Client: The target is a MORN repeat variant from Bacteroidota: MIRVNENDPDLEYAGIDAGGGNMYNYKGEPFTGAIVDLYPNGDLRGLAEFRNGYTDGMQADYYANGQVKEQYYTKYNRMYDSYKFWAESGKLLIHVEHDKNGEVISRFIDKEKSI

The starting nanobody is: AVQLQASGGGFVQPGGSLRLSCAASGFTIGGAYMGWFRQAPGKEREFVSYISALVGSTYYADSVKGRFTISRDNSKNTVYLQMNSLRAEDTATYYCAKDKGIRPSTSESDYAYWGQGTQVTVSS

The predicted pose of the binder on its target:
Amino acid sequence: MIRVNENDPDLEYAGIDAGGGNMYNYKGEPFTGAIVDLYPNGDLRGLAEFRNGYTDGMQADYYANGQVKEQYYTKYNRMYDSYKFWAESGKLLIHVEHDKNGEVISRFIDKEKSI
Amino acid sequence: AVQLQASGGGFVQPGGSLRLSCAASGFTIGGAYMGWFRQAPGKEREFVSYISALVGSTYYADSVKGRFTISRDNSKNTVYLQMNSLRAEDTATYYCAKDKGIRPSTSESDYAYWGQGTQVTVSS
Repeated sequence: MIRVNENDPDLEYAGIDAGGGNMYNYKGEPFTGAIVDLYPNGDLRGLAEFRNGYTDGMQADYYANGQVKEQYYTKYNRMYDSYKFWAESGKLLIHVEHDKNGEVISRFIDKEKSI
Repeated sequence: AVQLQASGGGFVQPGGSLRLSCAASGFTIGGAYMGWFRQAPGKEREFVSYISALVGSTYYADSVKGRFTISRDNSKNTVYLQMNSLRAEDTATYYCAKDKGIRPSTSESDYAYWGQGTQVTVSS
């Protein structure tokens, strides 16, 4: 799987699909691979996996200290399997599990994130 | 066509509350990172809050943390900004926006679609 930087000049935003997911082309073709965004020191800041222009695979966001902030999995721009969100301390604040159809089968939300 | 329509602004006294709405058409907001920005007269547009795709984790600018709450209602395809304990410094035009990035962002350059904005005026 190739990785391209979010600022790669060959990476082209292709709009949004009806479900709200972003689409990308790479060198004129629907993108398959990972798009990454980096902190100035080169550490990973964000990662999104794509297949045929749609989000498909792992989607992740990171705090500057290297702690994962948000991680979830998509198939054709739709969430499946799991969603997790952490505080900068590493405390898990949100955990949602999905069935194969994307329906929520369990949900945990820490009171720090509850409103 | 993708459209965002912000509403709910108005005049309010310091300490008051308002709820802004951002109705989306052309896409389902549940799959999108959505943000609120504001621009006071003579100032640059600044980040206020975002809600992330799907289950909707939230983030706030320090200046509004604890006073403002972003939320969404997928059945109405609408994002909200509940603004409590309003101050004169909160006077601005408020804009909602849809991201184009791979992660949630506080930078306006990472948002592709913008609403027209709604005016909030907090006067003593």

Consultant: All structures and binding outcomes here are computed predictions, not experimental measurements.

Client: Numbering each chain sequentially, the first mutant combines the binder replacements Y33M and Y50Q. What happens?

Consultant: Y33 in CDR1 hydrogen-bonds to target E70, while Y50 in CDR2 only grazes target K69. The pair is expected to hurt badly, so the starting design remains the running best. No reliable binding pose emerges, and the effects of the two replacements cannot be separated.

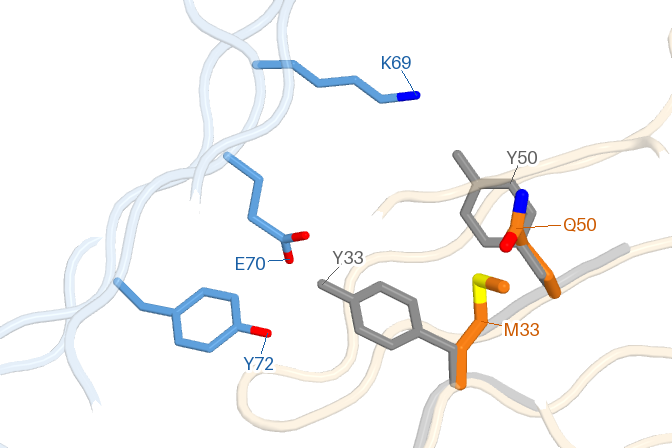
Y33M and Y50Q are overlaid on the earlier pose near target K69, E70 and Y72, with old side chains gray, new ones orange and target residues blue. These views use one predicted model apiece and draw its polar contacts as dashes; the text goes by what most predictions agree on, which may be fewer bonds.

Client: What about L54F in CDR2?

Consultant: L54 rests against target Y72 and M79. Phenylalanine is expected to hurt a great deal, and the mutant is dropped. Its placement on the target is uncertain, so contacts cannot explain why this design takes the larger ring poorly.

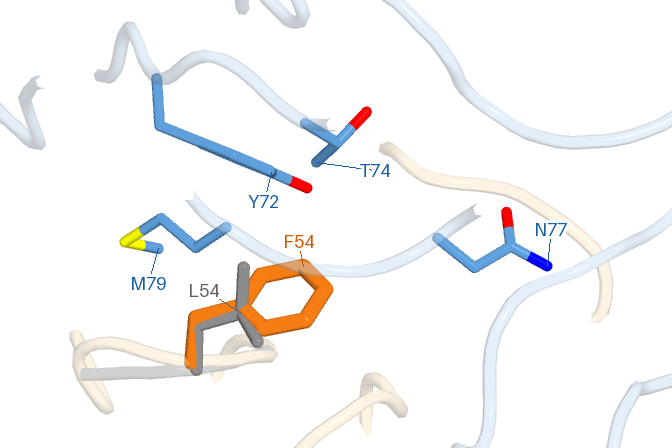
L54F is overlaid on the earlier pose beside target Y72, T74, N77 and M79.

Client: How do V55I and K100N fare together?

Consultant: V55 in CDR2 touches target Y83 and I94. K100 in CDR3 lies against target Y13, and its backbone hydrogen-bonds to target Y24. The combination is expected to hurt and is not kept. With no dependable pose and two replacements at once, neither can take the blame.

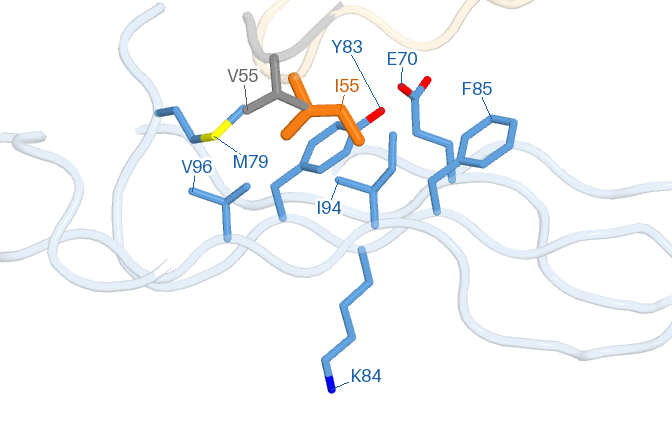
V55I is overlaid on the earlier pose near target M79, Y83, F85 and I94.

Client: What does G31N do in CDR1?

Consultant: G31 just brushes target G19, G20 and G21. This replacement is expected to help, and the mutant becomes the running best. N31 lightly touches target G19, G20, N77 and M79. A modest polar side chain may suit the space between those two stretches of the target, though such faint contacts explain little.

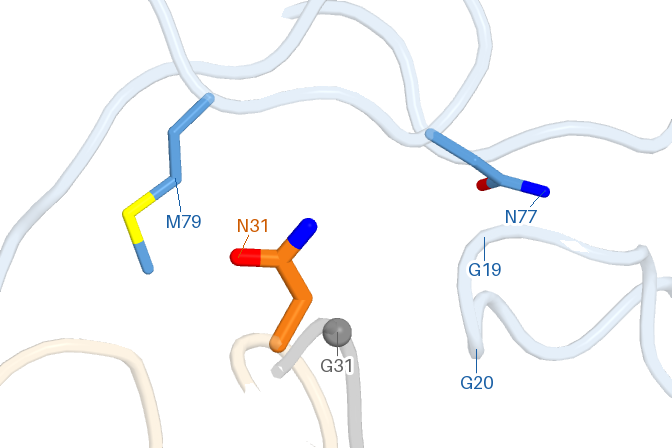
G31N is shown with target G19, G20, N77 and M79.

Client: And K100L, on that background?

Consultant: K100 is the lysine lying against target Y13, with a backbone bond to target Y24. Leucine is expected to hurt severely, so lysine stays. No trustworthy complex is predicted. Lysine's long, flexible chain may fit along the aromatic ring better than a shorter, branched one, which would also agree with the mutant containing K100N.

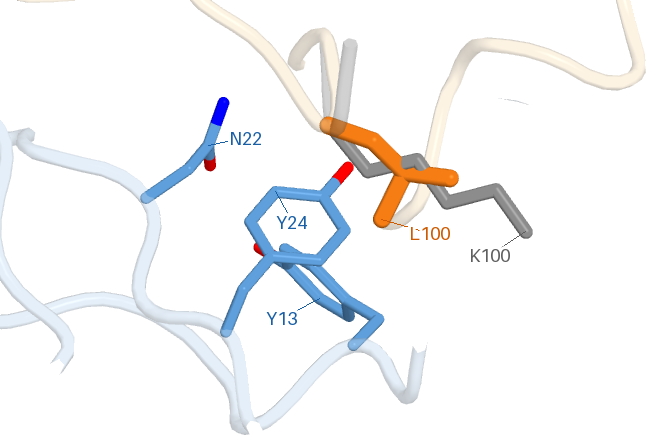
K100L is overlaid on the earlier pose beside target Y13, N22 and Y24.

Client: What comes of F27N?

Consultant: F27 in CDR1 sits against target I16 and G20. The replacement is expected to hurt greatly and is discarded. The mutant has no well-defined pose. An isoleucine and an exposed glycine offer a largely nonpolar surface, which a small amide probably covers poorly.

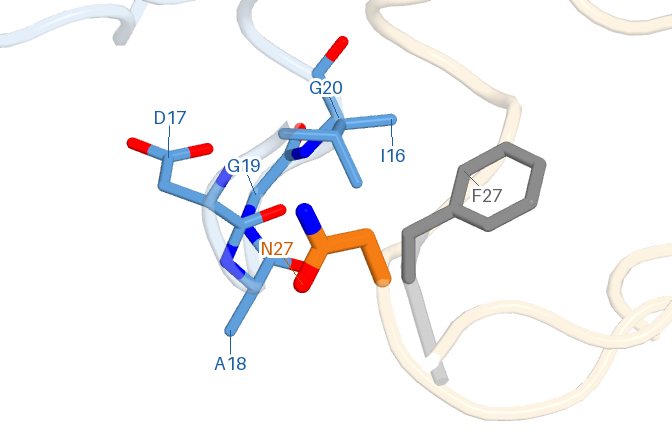
F27N is overlaid on the earlier pose along target I16 through G20.

Client: How about its neighbour, with T28M?

Consultant: T28 touches target G19 and shares a backbone-to-backbone hydrogen bond with target A18. Methionine is expected to hurt, leaving the running best unchanged. M28 still touches G19, and binder N31 gains contacts there, but the A18 bond disappears, as does one from binder S52 to target E70. Threonine's branched side chain may hold the backbone in a shape suited to pairing.

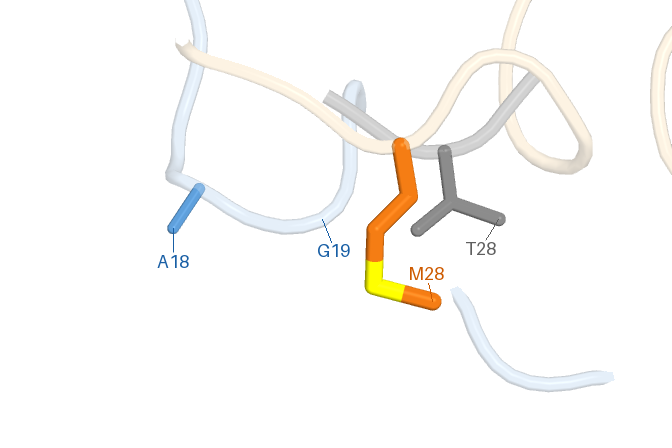
T28M is shown beside target A18 and G19.

Client: What if CDR3 takes G101L?

Consultant: The backbone of G101 hydrogen-bonds to target N22. Leucine here is expected to hurt badly, and glycine is retained. The binder cannot be placed with confidence. Perhaps there is no room for a side chain, or the loop needs a bend that glycine makes easily.

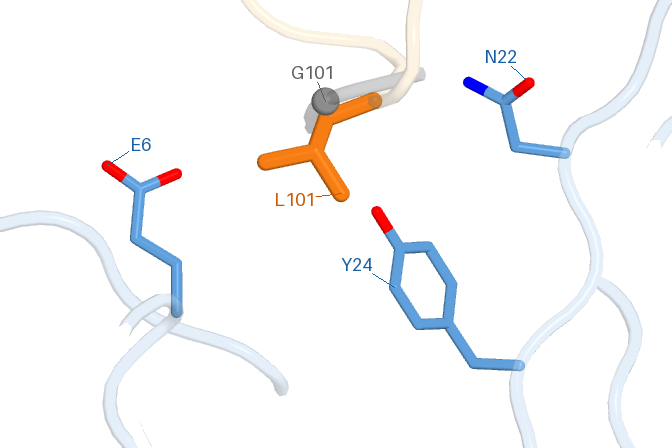
G101L is overlaid on the earlier pose near target E6, N22 and Y24.

Client: And P104S, further along that loop?

Consultant: P104 makes only glancing contact with target D61. Serine is expected to hurt, so it is not adopted. S104 grazes target R45, while binder F27 loses target G20, binder T28 its backbone bond to target A18, and binder S52 its bond to target E70. Proline may stiffen CDR3 and thereby help seat the other loops.

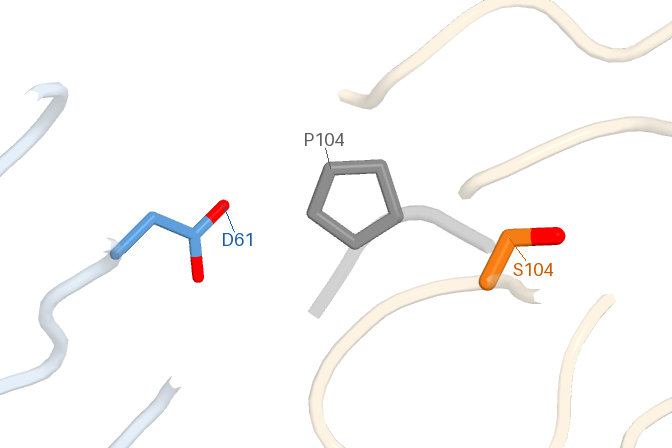
P104S is shown with target D61.

Client: What is the prediction for S52R with I102F?

Consultant: S52 in CDR2 hydrogen-bonds to target E70, and I102 in CDR3 nestles among target I35, V36, G46, L47, A48 and F50. Together the replacements are expected to hurt, and neither is kept. R52 forms salt bridges with target D61 and E70, but sits near the positive target K69. F102 touches target E6, I35 and A48 and loses the rest of the patch. A poorly fitting ring may outweigh the new salt bridges, though neither replacement is isolated.

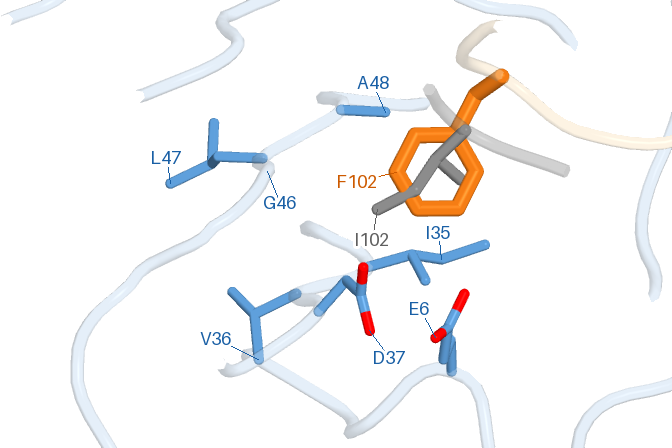
I102F is shown among target E6, I35, V36, G46, L47 and A48.

Client: Back in CDR1, what does N31F do?

Consultant: N31 lightly touches target G19, G20, N77 and M79. The ring is expected to hurt, so asparagine stays. F31 settles against target G19, and binder S52 loses its bond to target E70. This spot may prefer something smaller and more polar.

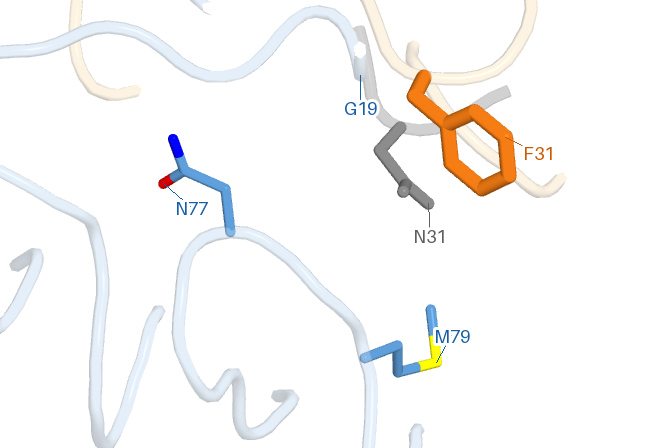
N31F is shown near target G19, N77 and M79.

Client: What about L54F and V55I together?

Consultant: In the running best, L54 touches target M79, Y83 and H98, and V55 touches target Y83 and I94. The pair is expected to help, and both join N31 in the new running best. F54 spreads across target Y72, T74, N77, R78 and M79, while I55 covers target M79 and Y83. Binder S57 gains a hydrogen bond to target Y83, and binder S52 loses its bond to target E70.

The larger hydrophobic side chains plausibly fill this surface better. Yet L54F alone is expected to hurt the starting design greatly, so the ring's value seems to depend on I55, N31 or both.

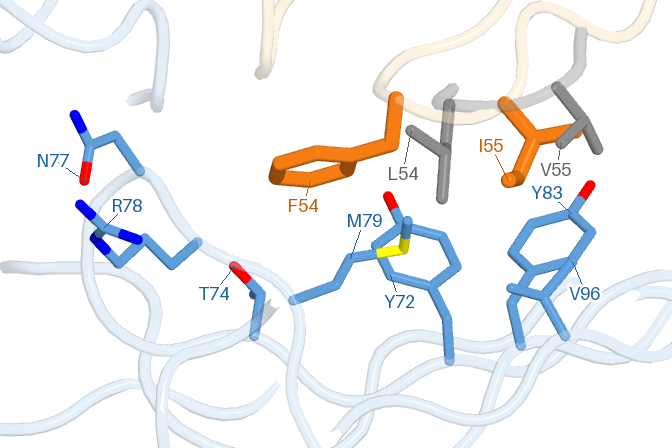
L54F and V55I are shown against target Y72, T74, N77, R78, M79 and Y83.

Client: How does G30S fare?

Consultant: G30 in CDR1 has no consistent contact with the target. Serine is expected to hurt and is left out. It makes no lasting contact either, but binder F54, I55 and S57 lose their contacts with target N77, M79 and Y83, respectively. Nothing local explains this, although a change in loop shape is possible.

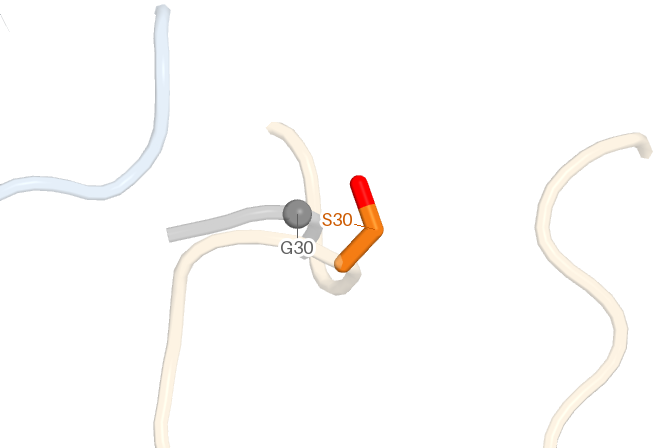
G30S is shown with no target residue near enough to draw.

Client: And I102L combined with Y113R?

Consultant: I102 contacts target I35, V36, D37, G46, L47, A48 and F50, while Y113 in CDR3 leans on target Y13 and I16. These replacements are expected to hurt severely, and the running best stands. L102 keeps only target I35 and V36, and R113 only target I16. Binder R103 gains a salt bridge to target D37, which apparently cannot offset thinner packing at both sites. Either replacement could be the main cause.

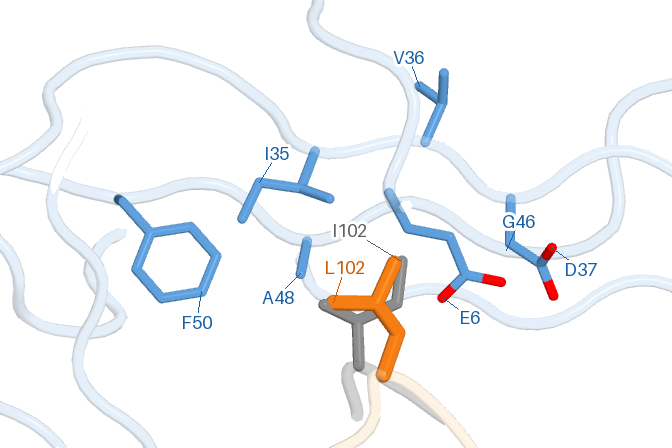
I102L is shown among target I35, V36, D37, G46, A48 and F50.

Client: What happens with F27M?

Consultant: F27 still covers target I16 and G20. Methionine is expected to hurt, so the ring is retained. M27 touches the same residues, but binder F54 loses target N77 and binder I55 loses target M79 and Y83. Taken with F27N, this suggests that hydrophobicity does part of the job here and a rigid ring does it better.

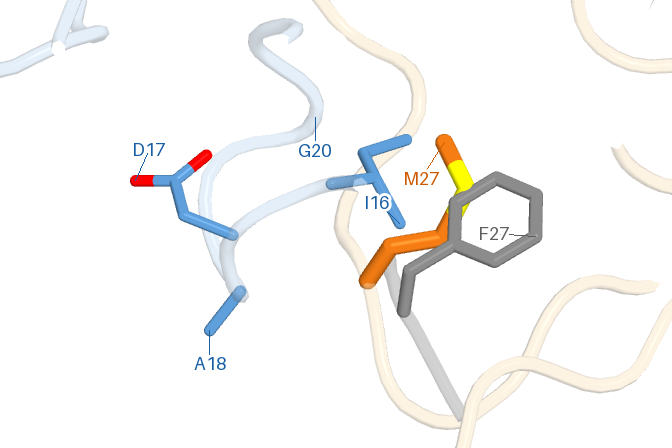
F27M is shown beside target I16, D17, A18 and G20.

Client: What about I102R?

Consultant: I102 occupies the mostly nonpolar patch around target I35, A48 and F50, and also touches the acidic target D37. Arginine is expected to hurt a great deal and is rejected. No credible pose results. Burying a long, charged side chain there probably costs more than pairing with D37 could repay.

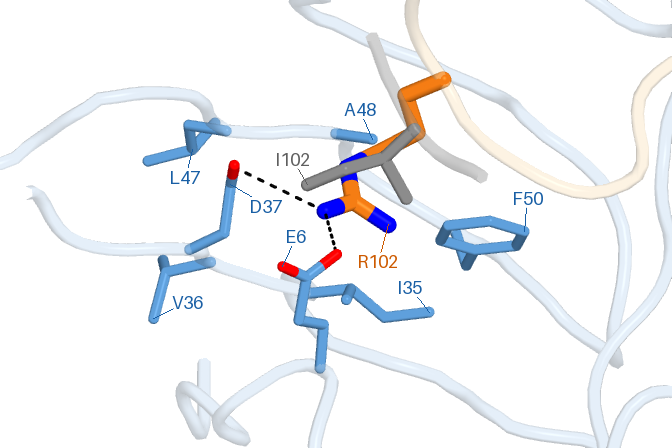
I102R is overlaid on the earlier pose among target I35, V36, D37, A48 and F50.

Client: How does N31H compare with the running best?

Consultant: N31 now rests against target G20. Histidine is expected to hurt, and asparagine again stays. H31 contacts target G19 instead, and CDR2 gives up contacts with target N77, M79 and Y83. As with phenylalanine, a ring may be too bulky here, even a polar one.

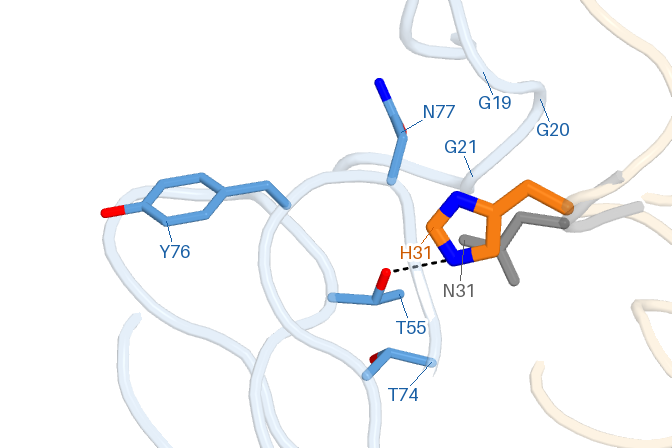
N31H is shown near target G19, G20, G21, T55, Y76 and N77.

Client: What does D99I do in CDR3?

Consultant: D99 hydrogen-bonds to target N22. This replacement is expected to hurt and is not carried forward. I99 merely skims N22, binder Y33 switches its hydrogen bond from target Y72 to E70, and CDR2 loses contacts with target M79 and Y83. The likely problem is that a hydrocarbon side chain cannot bond to the amide of N22.

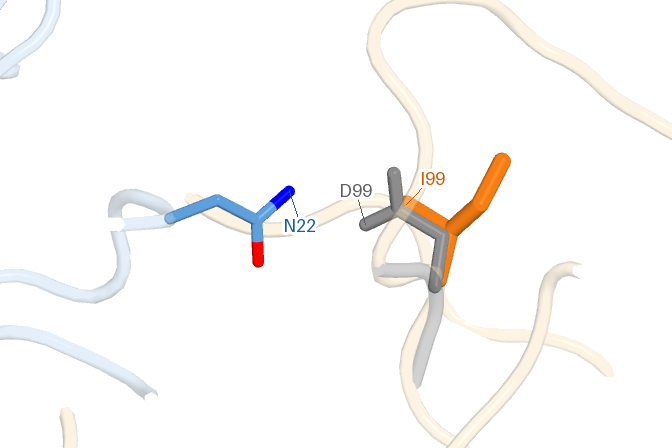
D99I is shown with target N22.

Client: And Y33R in CDR1?

Consultant: In the running best, Y33 hydrogen-bonds to target Y72. Arginine is expected to help, making this mutant the running best. R33 only brushes target N22 and Y72. Binder A32 gains contact with target G20, binder S57 moves its hydrogen bond from target Y83 to E70, and binder A112 loses target Y13. Arginine's own contacts do not explain the gain, and it forms no salt bridge, so the benefit may come from the loops settling differently.

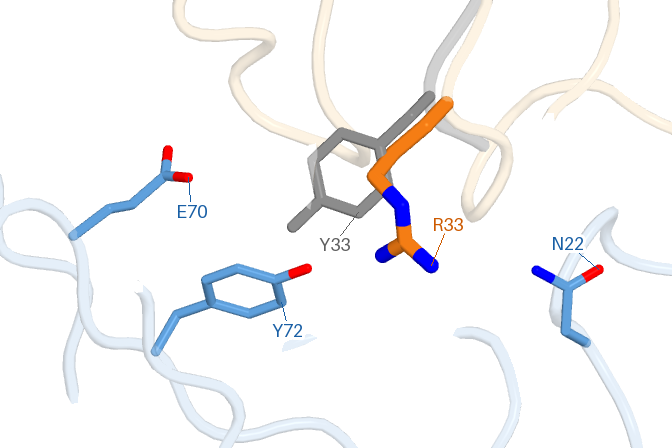
Y33R is shown near target N22, E70 and Y72.

Client: Which design is best overall?

Consultant: The one carrying G31N, Y33R, L54F and V55I: AVQLQASGGGFVQPGGSLRLSCAASGFTIGNARMGWFRQAPGKEREFVSYISAFIGSTYYADSVKGRFTISRDNSKNTVYLQMNSLRAEDTATYYCAKDKGIRPSTSESDYAYWGQGTQVTVSS

Together, these replacements are expected to help greatly relative to the start, and the interface is predicted with confidence.

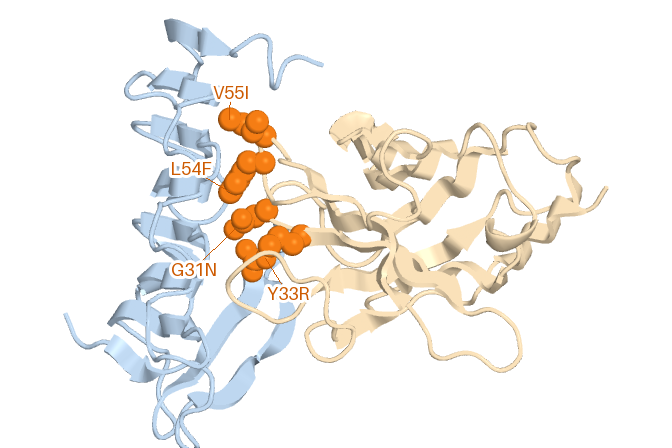
The whole final complex is shown with the target pale blue, the binder pale orange and the side chains that differ from the start as orange spheres.

Client: So what does this target want from a binder?

Consultant: In CDR3, the predictions favor isoleucine at 102, fitted into the patch around target I35, V36, L47, A48 and F50. Beside it, they favor hydrogen bonds to target N22 from binder K98, D99 and the backbone of G101. Binder K100 lies on target Y13, and the aromatic Y113 spans target Y13 and I16.

In CDR1, they favor phenylalanine at 27 over target I16 and G20, and threonine at 28, whose backbone pairs with target A18 and G20. Position 31 does best with a small amide: in the final design, N31 hydrogen-bonds to target T55 and the backbones of target G19 and Y76. Arginine is preferred to tyrosine at 33, for unclear reasons.

In CDR2, they favor the hydrophobic pair F54 and I55 over target Y72, M79 and Y83, at least with binder N31 present, along with binder S57 bonding to target E70.

They disfavor a positive charge at binder position 102, a small polar residue at 27, rings at 31, and branched hydrocarbons in place of D99, K100 or G101. They also favor keeping binder G30 and P104, which may shape their loops while hardly meeting the target. Finally, they argue against trading snug packing for new salt bridges.